# Shaping a nanobody against an EndoU domain-containing protein

The target is an EndoU domain-containing protein from the Terrabacteria group of bacteria, and the sequence used here may be a single domain of it. The site is made mostly of loops, which present aromatic side chains alongside exposed backbone, with a short stretch of strand at one edge. The binder is a nanobody (VHH) of 117 residues.

Target sequence: MLDKKGMEHILTRHHPNYWDGSVKKTQSFFDSSMSVDDVQSAIGQVMRQNRDTLVQRGSQGMYQIRGNVNGVDYVLGMNRGRVGQFYPESP

Starting nanobody: QLQLVESGGGLVQAGGSMRLSCAASGFINNYLVGWHRQAPGKQRELVAKIYDESTGYDDSVKGRFTISRDNTKNTVYLQMNSLKVEDTAVYYCAAVYVQTHNQPLYWGQGTQVTVSS

Here is the predicted structure of the unmutated complex.
């Protein structure tokens, strides 16, 4: 489940236009041309690529899934059935 | 390695103005650049950011501070107007390349701004 707080947390950490100044040793940012809708769509696509894991794990614990959207690898973090992390990891 | 050097800090009376500069050692195109500040005993906080033509400000400085950049000089500026005593802090310039992943955040050494009443 992706709610408004989860989306806000993702954008303020990982979108250049919404960054709140959060500091890590290294930074991973979405392409600045991605709209909020593009980020939401990418989250949905990663979830669809991992439907079996989401069904099996459901709201249990904390775990990460990975997917590829338009050639970019993403990490999506689940915490008790809520989306809490989403960021690009590589190529 | 991108190096950042802040300048322009000093002592100013409340209500006054000051312009900070952040000079980079290389091209700052495609960098997200932010001005942060840290007052004594406080955590460092972002006060203004710029990426391309997009700017953003903390609510505490909106309408008083303006961030801008000159790509031909590889320099980012913070114009600070209507200064208040609570604006007293060390101001740091920070930059990160946003066209790829797992990039370091580069920091300057800081410049002191002191606002007296």

Positions count from 1 along these sequences, not by Kabat or IMGT. The site's main loop region runs from target P16 to S32 and includes the aromatic residues W19 and F29, while the strand contributes P88, E89 and S90. The nanobody meets this surface with its three complementarity-determining regions (CDRs) and with framework residues H36, L46 and W107.

All structures here are predicted, and designs are ranked by a computational score, not by experiment. Each variant is made from the best design so far and compared with it. In the close-ups, the old side chain is gray, the new one orange and the target's residues blue.

## Trial 1: K49Q and Q103A

The pair K49Q and Q103A ranked worse than the start. Binder K49, in CDR2, had packed against target N17 and Y18 and hydrogen-bonded to the backbone of W19. Binder Q103, in CDR3, had paired its backbone with that of target Q27. The variant could not be placed confidently on the target, so its contacts are unknown. Glutamine lacks lysine's charge and some of its reach, while alanine could in principle keep a backbone bond, but the effects cannot be separated.

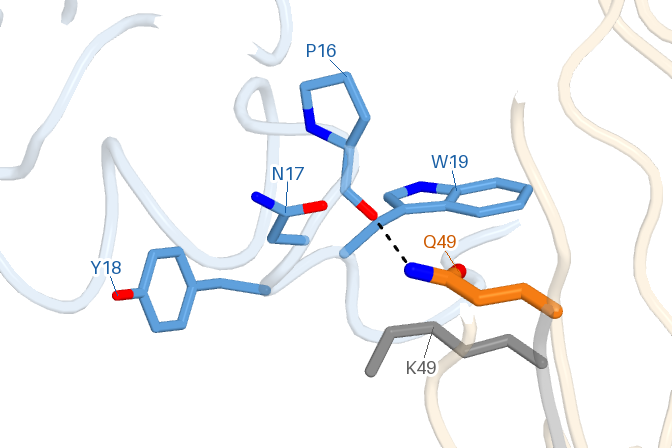
Binder K49Q is shown with target P16, N17, Y18 and W19. The close-ups each come from a single predicted structure, whose polar contacts are dashed; the discussion ignores those that don't recur across predictions.

## Trial 2: K49V

On its own, K49V ranked worse. Lysine's long chain can lie against target N17 and Y18 while its amino group donates a hydrogen bond to a backbone carbonyl, such as that of W19. Valine is short and branched, and its side chain has no donor. No reliable pose emerged, plausibly because both the reach and the polar tip were gone.

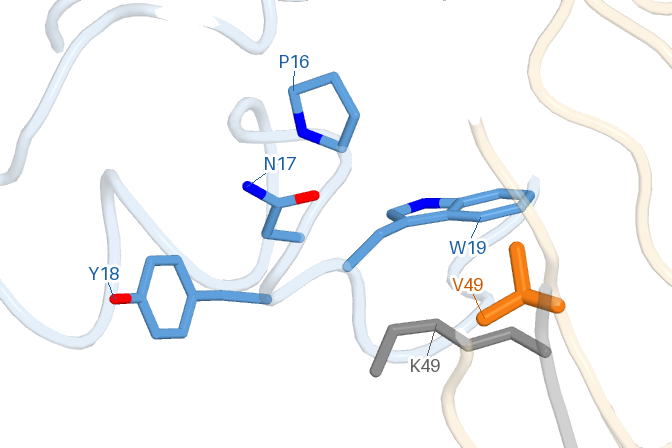
Binder K49V is shown beside target P16, N17, Y18 and W19.

## Trial 3: K49Y

K49Y also ranked below the start. Tyrosine has length and a hydroxyl donor, yet the prediction gave no dependable arrangement to replace lysine's contacts with target N17, Y18 and W19. Taken with the valine result, this suggests that the position favors a slender, flexible, positively charged side chain, which a rigid ring cannot imitate.

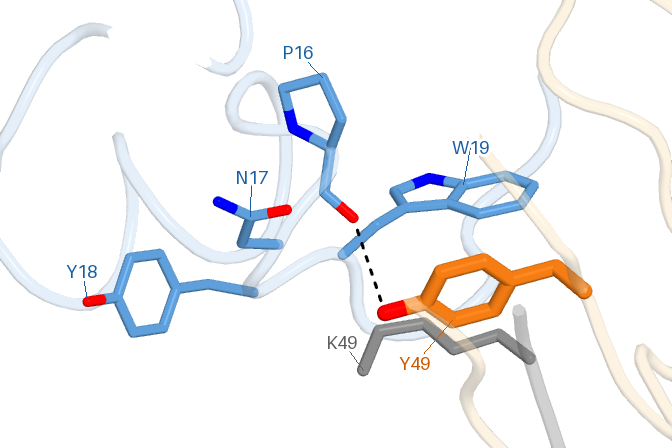
Binder K49Y appears with target P16, N17, Y18 and W19.

## Trial 4: L32H and Y51N

Combining L32H with Y51N lowered the ranking. Binder L32, in CDR1, had rested on target W19 and F29, and binder Y51, in CDR2, on target P16 and S32. Histidine brings polar atoms to an aromatic patch well suited to leucine, and asparagine offers less packing surface than tyrosine. Either change could account for the variant's uncertain placement.

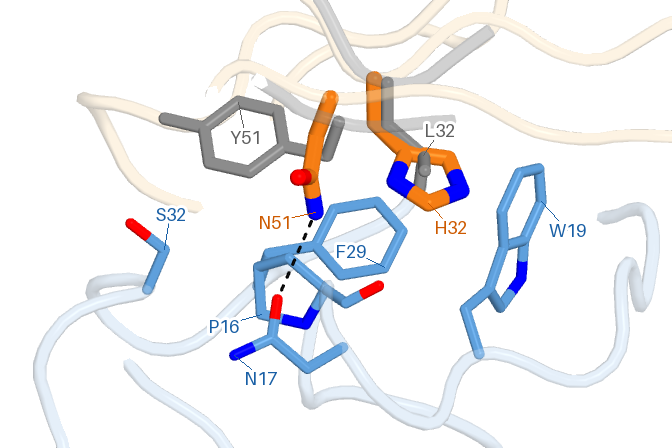
Binder L32H and Y51N are shown with target P16, N17, W19, F29 and S32.

## Trial 5: S54G

S54G ranked about the same, so the starting design was kept. Binder S54, in CDR2, only grazed target N17, and glycine made no consistent contact. Elsewhere, the binder's framework H36 shifted its packing from target G21 to W19. In this background the serine seems to contribute little, which would explain why removing its side chain hardly mattered.

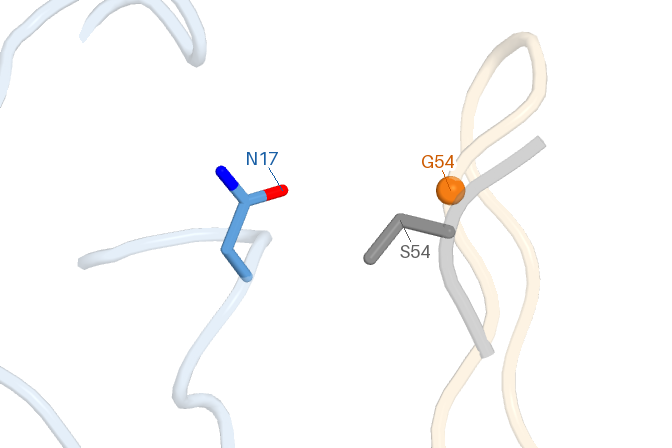
Binder S54G is shown near target N17.

## Trial 6: K49F and V98W

The double edit K49F and V98W ranked worse. Phenylalanine's side chain cannot supply the hydrogen bond that lysine made to the backbone of target W19. In CDR3, binder V98 had fitted against target P16 and F29, where tryptophan may be too large. The complex was not confidently predicted, and since replacing K49 alone had already lowered the rank, the result says little about tryptophan itself.

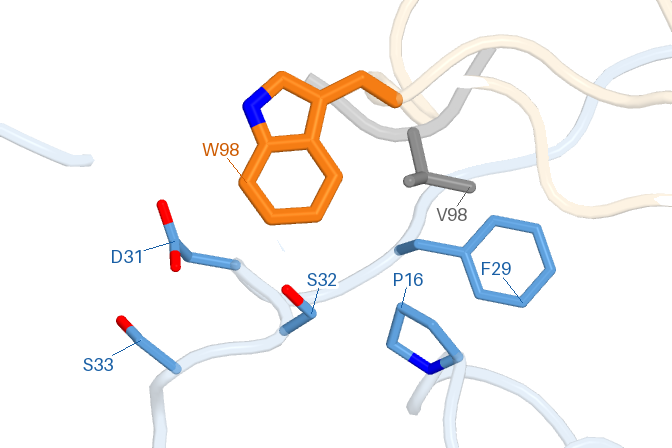
Binder V98W, with the variant laid onto the earlier design's pose, is shown with target P16, F29, D31, S32 and S33.

## Trial 7: L105T

L105T ranked below the start. Binder L105, in CDR3, had packed on target W19 and V23, a nonpolar surface that matches leucine's hydrocarbon side chain. With threonine, the nanobody's position became uncertain. A shorter side chain bearing a hydroxyl would probably cover this patch less well, and burying a hydroxyl without a partner is generally costly.

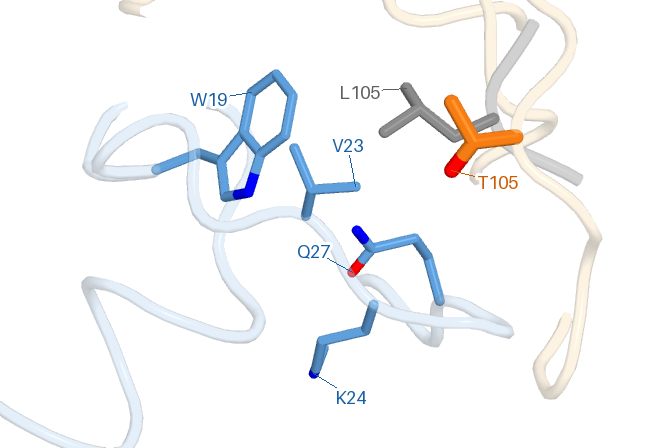
Binder L105T is shown with target W19, V23, K24 and Q27.

## Trial 8: P104I

P104I ranked worse. Binder P104, in CDR3, barely reached target K25, so its contacts do not explain why the variant lacked a convincing pose. Proline restricts backbone rotation, and it may help hold the neighboring binder residues Q103 and L105 in place. A residue can matter through loop shape even when it hardly touches the target.

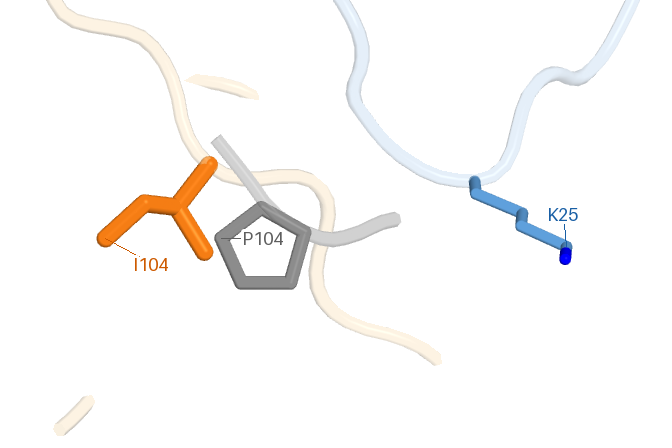
Binder P104I is shown near target K25.

## Trial 9: N102Y

N102Y lowered the ranking. Binder N102, in CDR3, had hydrogen-bonded backbone to backbone with target Q27 and had further hydrogen bonding to S28. The tyrosine variant gave no trustworthy placement. Backbone bonds require the chains to approach closely, and a bulky ring may obstruct that approach or disfavor the local turn.

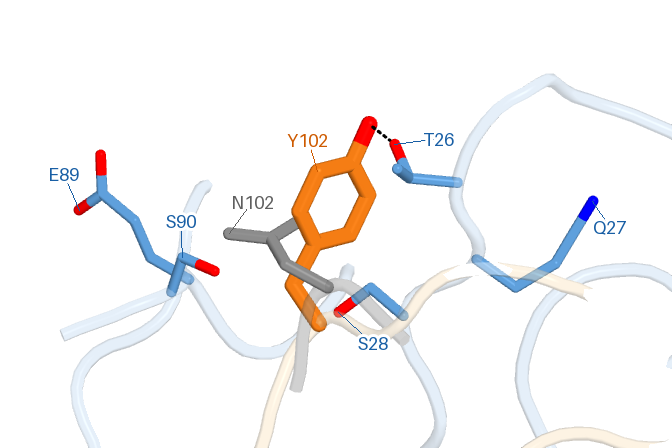
Binder N102Y is shown with target T26, Q27, S28, E89 and S90.

## Trial 10: Y51H and Q99K

Together, Y51H and Q99K ranked better and became the running best. Binder Y51 had packed on target P16 and S32, whereas the smaller histidine ring kept only the P16 contact. In CDR3, binder Q99 had made no steady contact, and its replacement lysine just brushed target D31.

Histidine may supply enough flat surface for the proline with less bulk, and lysine may benefit from the aspartate's opposite charge. Neither edit was tried alone, so neither can take the credit, and these slight contact changes do not clearly explain the rise.

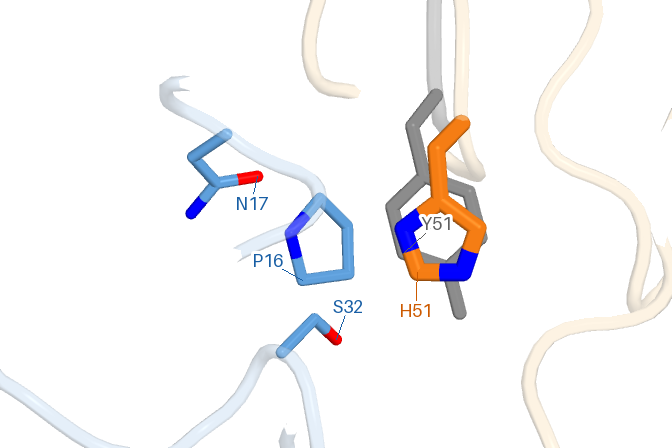
Binder Y51H is shown with target P16, N17 and S32.

## Trial 11: Q103V

Q103V ranked worse than the new best. Valine preserved the main-chain hydrogen bond with target Q27, and binder K49 even added a bond to the backbone of target N17. The contacts therefore do not explain the drop. They do show that keeping an interface's hydrogen bonds is no guarantee of keeping its rank.

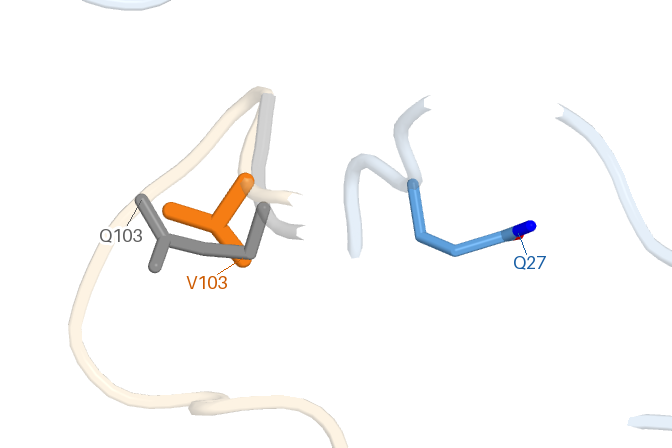
Binder Q103V is shown beside target Q27.

## Trial 12: L32I and K49L

L32I with K49L ranked far worse. In the running best, binder L32 lay against target W19 and F29, while binder K49 packed on W19 and bonded to its backbone. Isoleucine stays nonpolar but branches closer to the main chain, which could alter the fit against the rings. Leucine at position 49 removes the charged donor. The variant had no reliable pose, consistent with the other K49 replacements, although isoleucine's share is unknown.

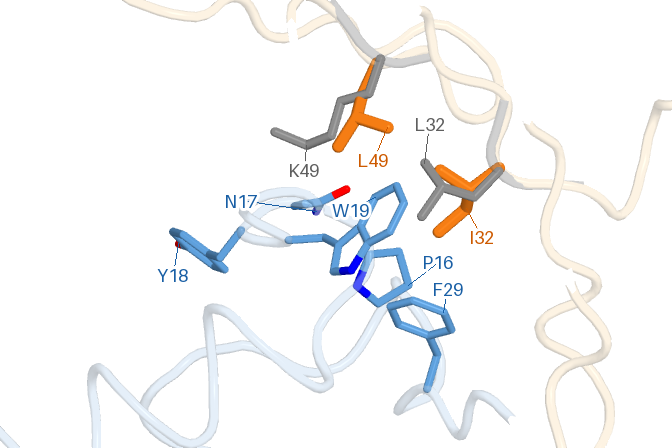
Binder K49L and L32I, with the variant laid onto the earlier design's pose, are shown with target P16, N17, Y18, W19 and F29.

## Trial 13: L105K

L105K ranked far below the running best. Binder L105 had been packing on target V23, and lysine left the complex without a confident arrangement. Although lysine has a hydrocarbon stem, its charged end favors water or a polar partner. Both threonine and lysine ranked lower here, which points to a preference for a nonpolar side chain.

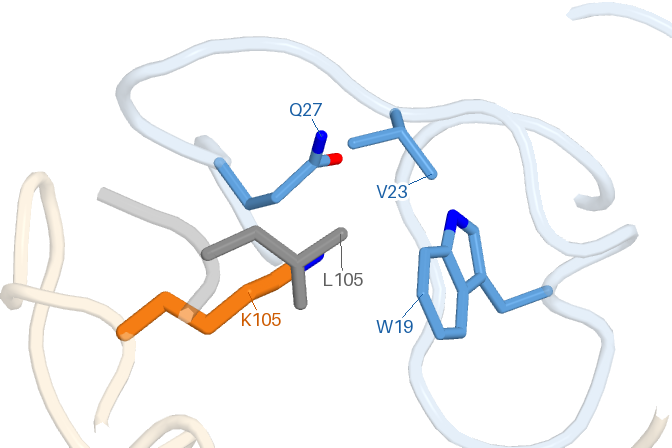
Binder L105K is shown with target W19, V23 and Q27.

## Trial 14: S54Y and V96L

The pair S54Y and V96L ranked far worse. Binder S54, only marginally involved at the start, hydrogen-bonded to target N17 in the running best. Binder V96, in CDR3, sat against target Q27 and F29. Both replacements add bulk, so crowding at either position could explain why the nanobody was no longer placed with confidence. The earlier tolerance of glycine at position 54 does not imply room for an aromatic ring.

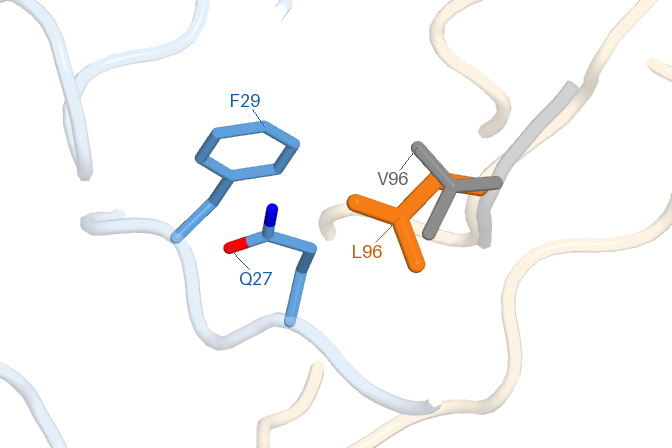
Binder V96L is shown with target Q27 and F29.

## Trial 15: L32Y

L32Y ranked far worse. Leucine had nestled against target W19 and F29, and although another aromatic ring might seem a natural partner for them, tyrosine produced no dependable pose. Stacking needs room and a suitable angle, and tyrosine's hydroxyl must also be accommodated. This single edit suggests that leucine's size and nonpolar shape suit the patch better.

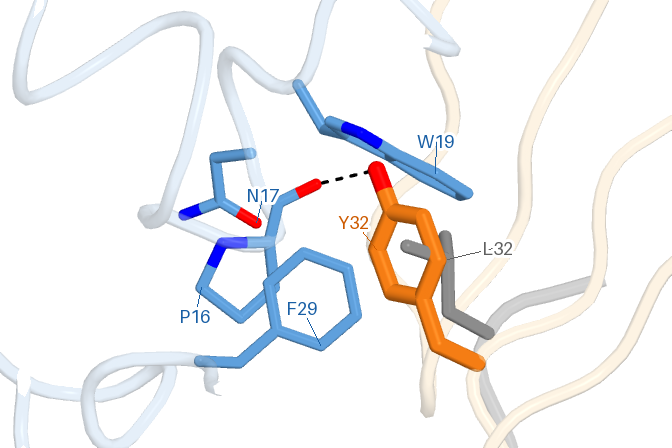
Binder L32Y is shown with target P16, N17, W19 and F29.

## Trial 16: N102G

N102G ranked better and became the running best. Glycine retained the backbone pairing with target Q27 and the backbone hydrogen bond to S28. Asparagine's additional bond to S28 disappeared, as did the packing of binder H101 on target S90.

Because the rank rose while contacts were lost, the explanation may lie in geometry. Glycine takes up little room and permits backbone angles that are difficult for other residues, so it could let CDR3 lie against the target loop with less strain. That reading also fits the lower rank of bulky tyrosine at this position.

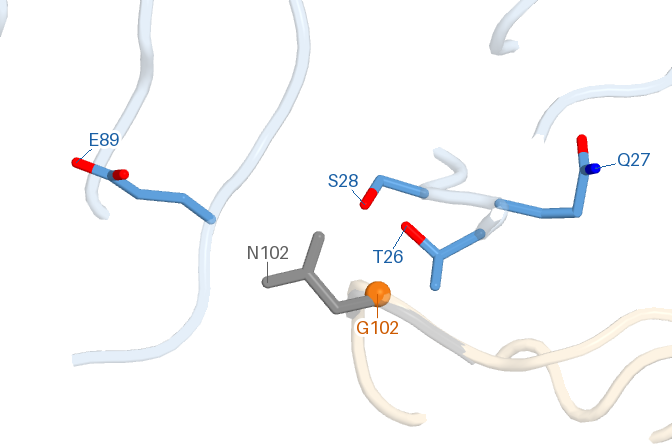
Binder N102G is shown with target T26, Q27, S28 and E89.

## Trial 17: H101P

H101P ranked better and took over as the running best. Binder H101, in CDR3, had packed on target S28, P88 and E89. Proline kept those partners and restored contact with S90. Its compact ring appears to fit where the target's loop meets the strand, and its restricted backbone may steady the turn beside the flexible binder G102. Proline was tried only with that glycine present, so its benefit may depend on the pairing.

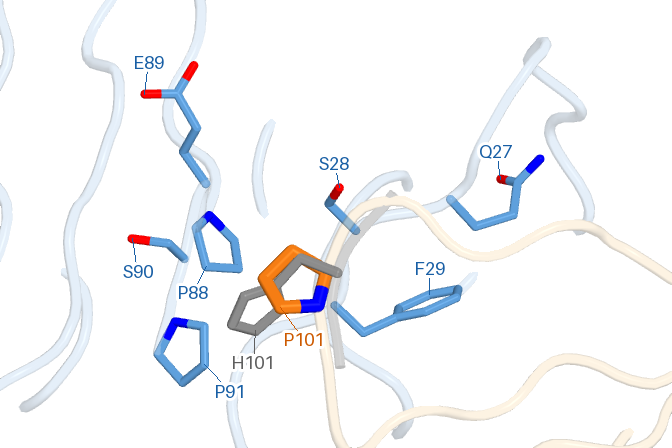
Binder H101P is shown with target Q27, S28, F29, P88, E89, S90 and P91.

## Trial 18: V96T and Q103H

V96T with Q103H ranked far worse. Binder V96 had packed on target Q27 and F29, and binder Q103 had paired with the Q27 backbone. Threonine is close to valine in shape but puts a hydroxyl in place of a methyl group near the phenylalanine ring. Histidine could keep the backbone bond, though Q103V ranked lower even with that bond intact. The variant's placement was uncertain, and either edit may be responsible.

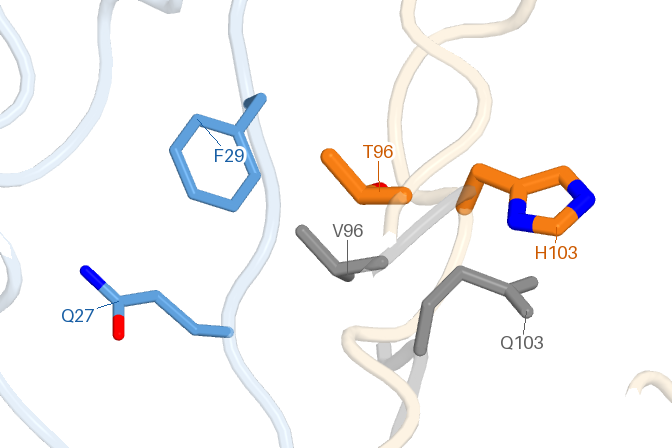
Binder V96T and Q103H are shown with target Q27 and F29.

## The resulting design: Y51H, Q99K, H101P and N102G

The overall best is the design from trial 17, which carries Y51H, Q99K, H101P and N102G. It ranked far better than the start, and its interface is predicted with moderate confidence. Whether it really binds is unknown.

Final nanobody: QLQLVESGGGLVQAGGSMRLSCAASGFINNYLVGWHRQAPGKQRELVAKIHDESTGYDDSVKGRFTISRDNTKNTVYLQMNSLKVEDTAVYYCAAVYVKTPGQPLYWGQGTQVTVSS

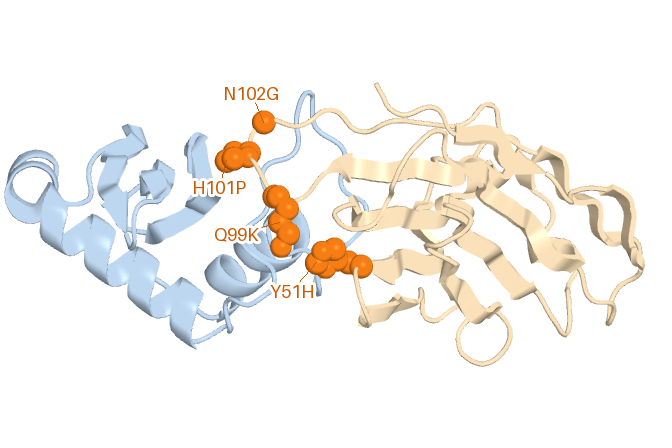
The whole final complex is shown with the target in pale blue, the binder in pale orange and the side chains that differ from the start as orange spheres.

## What this target wants from a binder

The predictions favor modestly sized aliphatic side chains over target W19, V23 and F29. Binder L32 spans W19 and F29, L105 covers W19 and V23, and V96 and V98 rest on F29. The binder's framework extends this surface, with L46 against target W19, D20 and G21 and H36 against G21, although neither position was varied.

Around the target's P16 to W19 stretch, the favored design uses CDR2. Binder K49 packs on target N17 and W19 and hydrogen-bonds to the loop's backbone, at N17 in the final design, and every variant that replaced this lysine ranked lower. Binder H51 lays a ring on target P16, and S54 bonds to target N17. The support for H51 is shared with K99, since they arrived together.

Along target Q27 and S28, backbone fit seems to matter most. The predictions favor proline at binder position 101, packed against the strand, then glycine at 102, with Q103 and P104 retained. They disfavor tyrosine at binder positions 32 and 102, polar or charged replacements for L105, and the loss of K49. Overall, they favor a binder that covers the nonpolar patch without extra bulk and brings its own backbone close to the target's.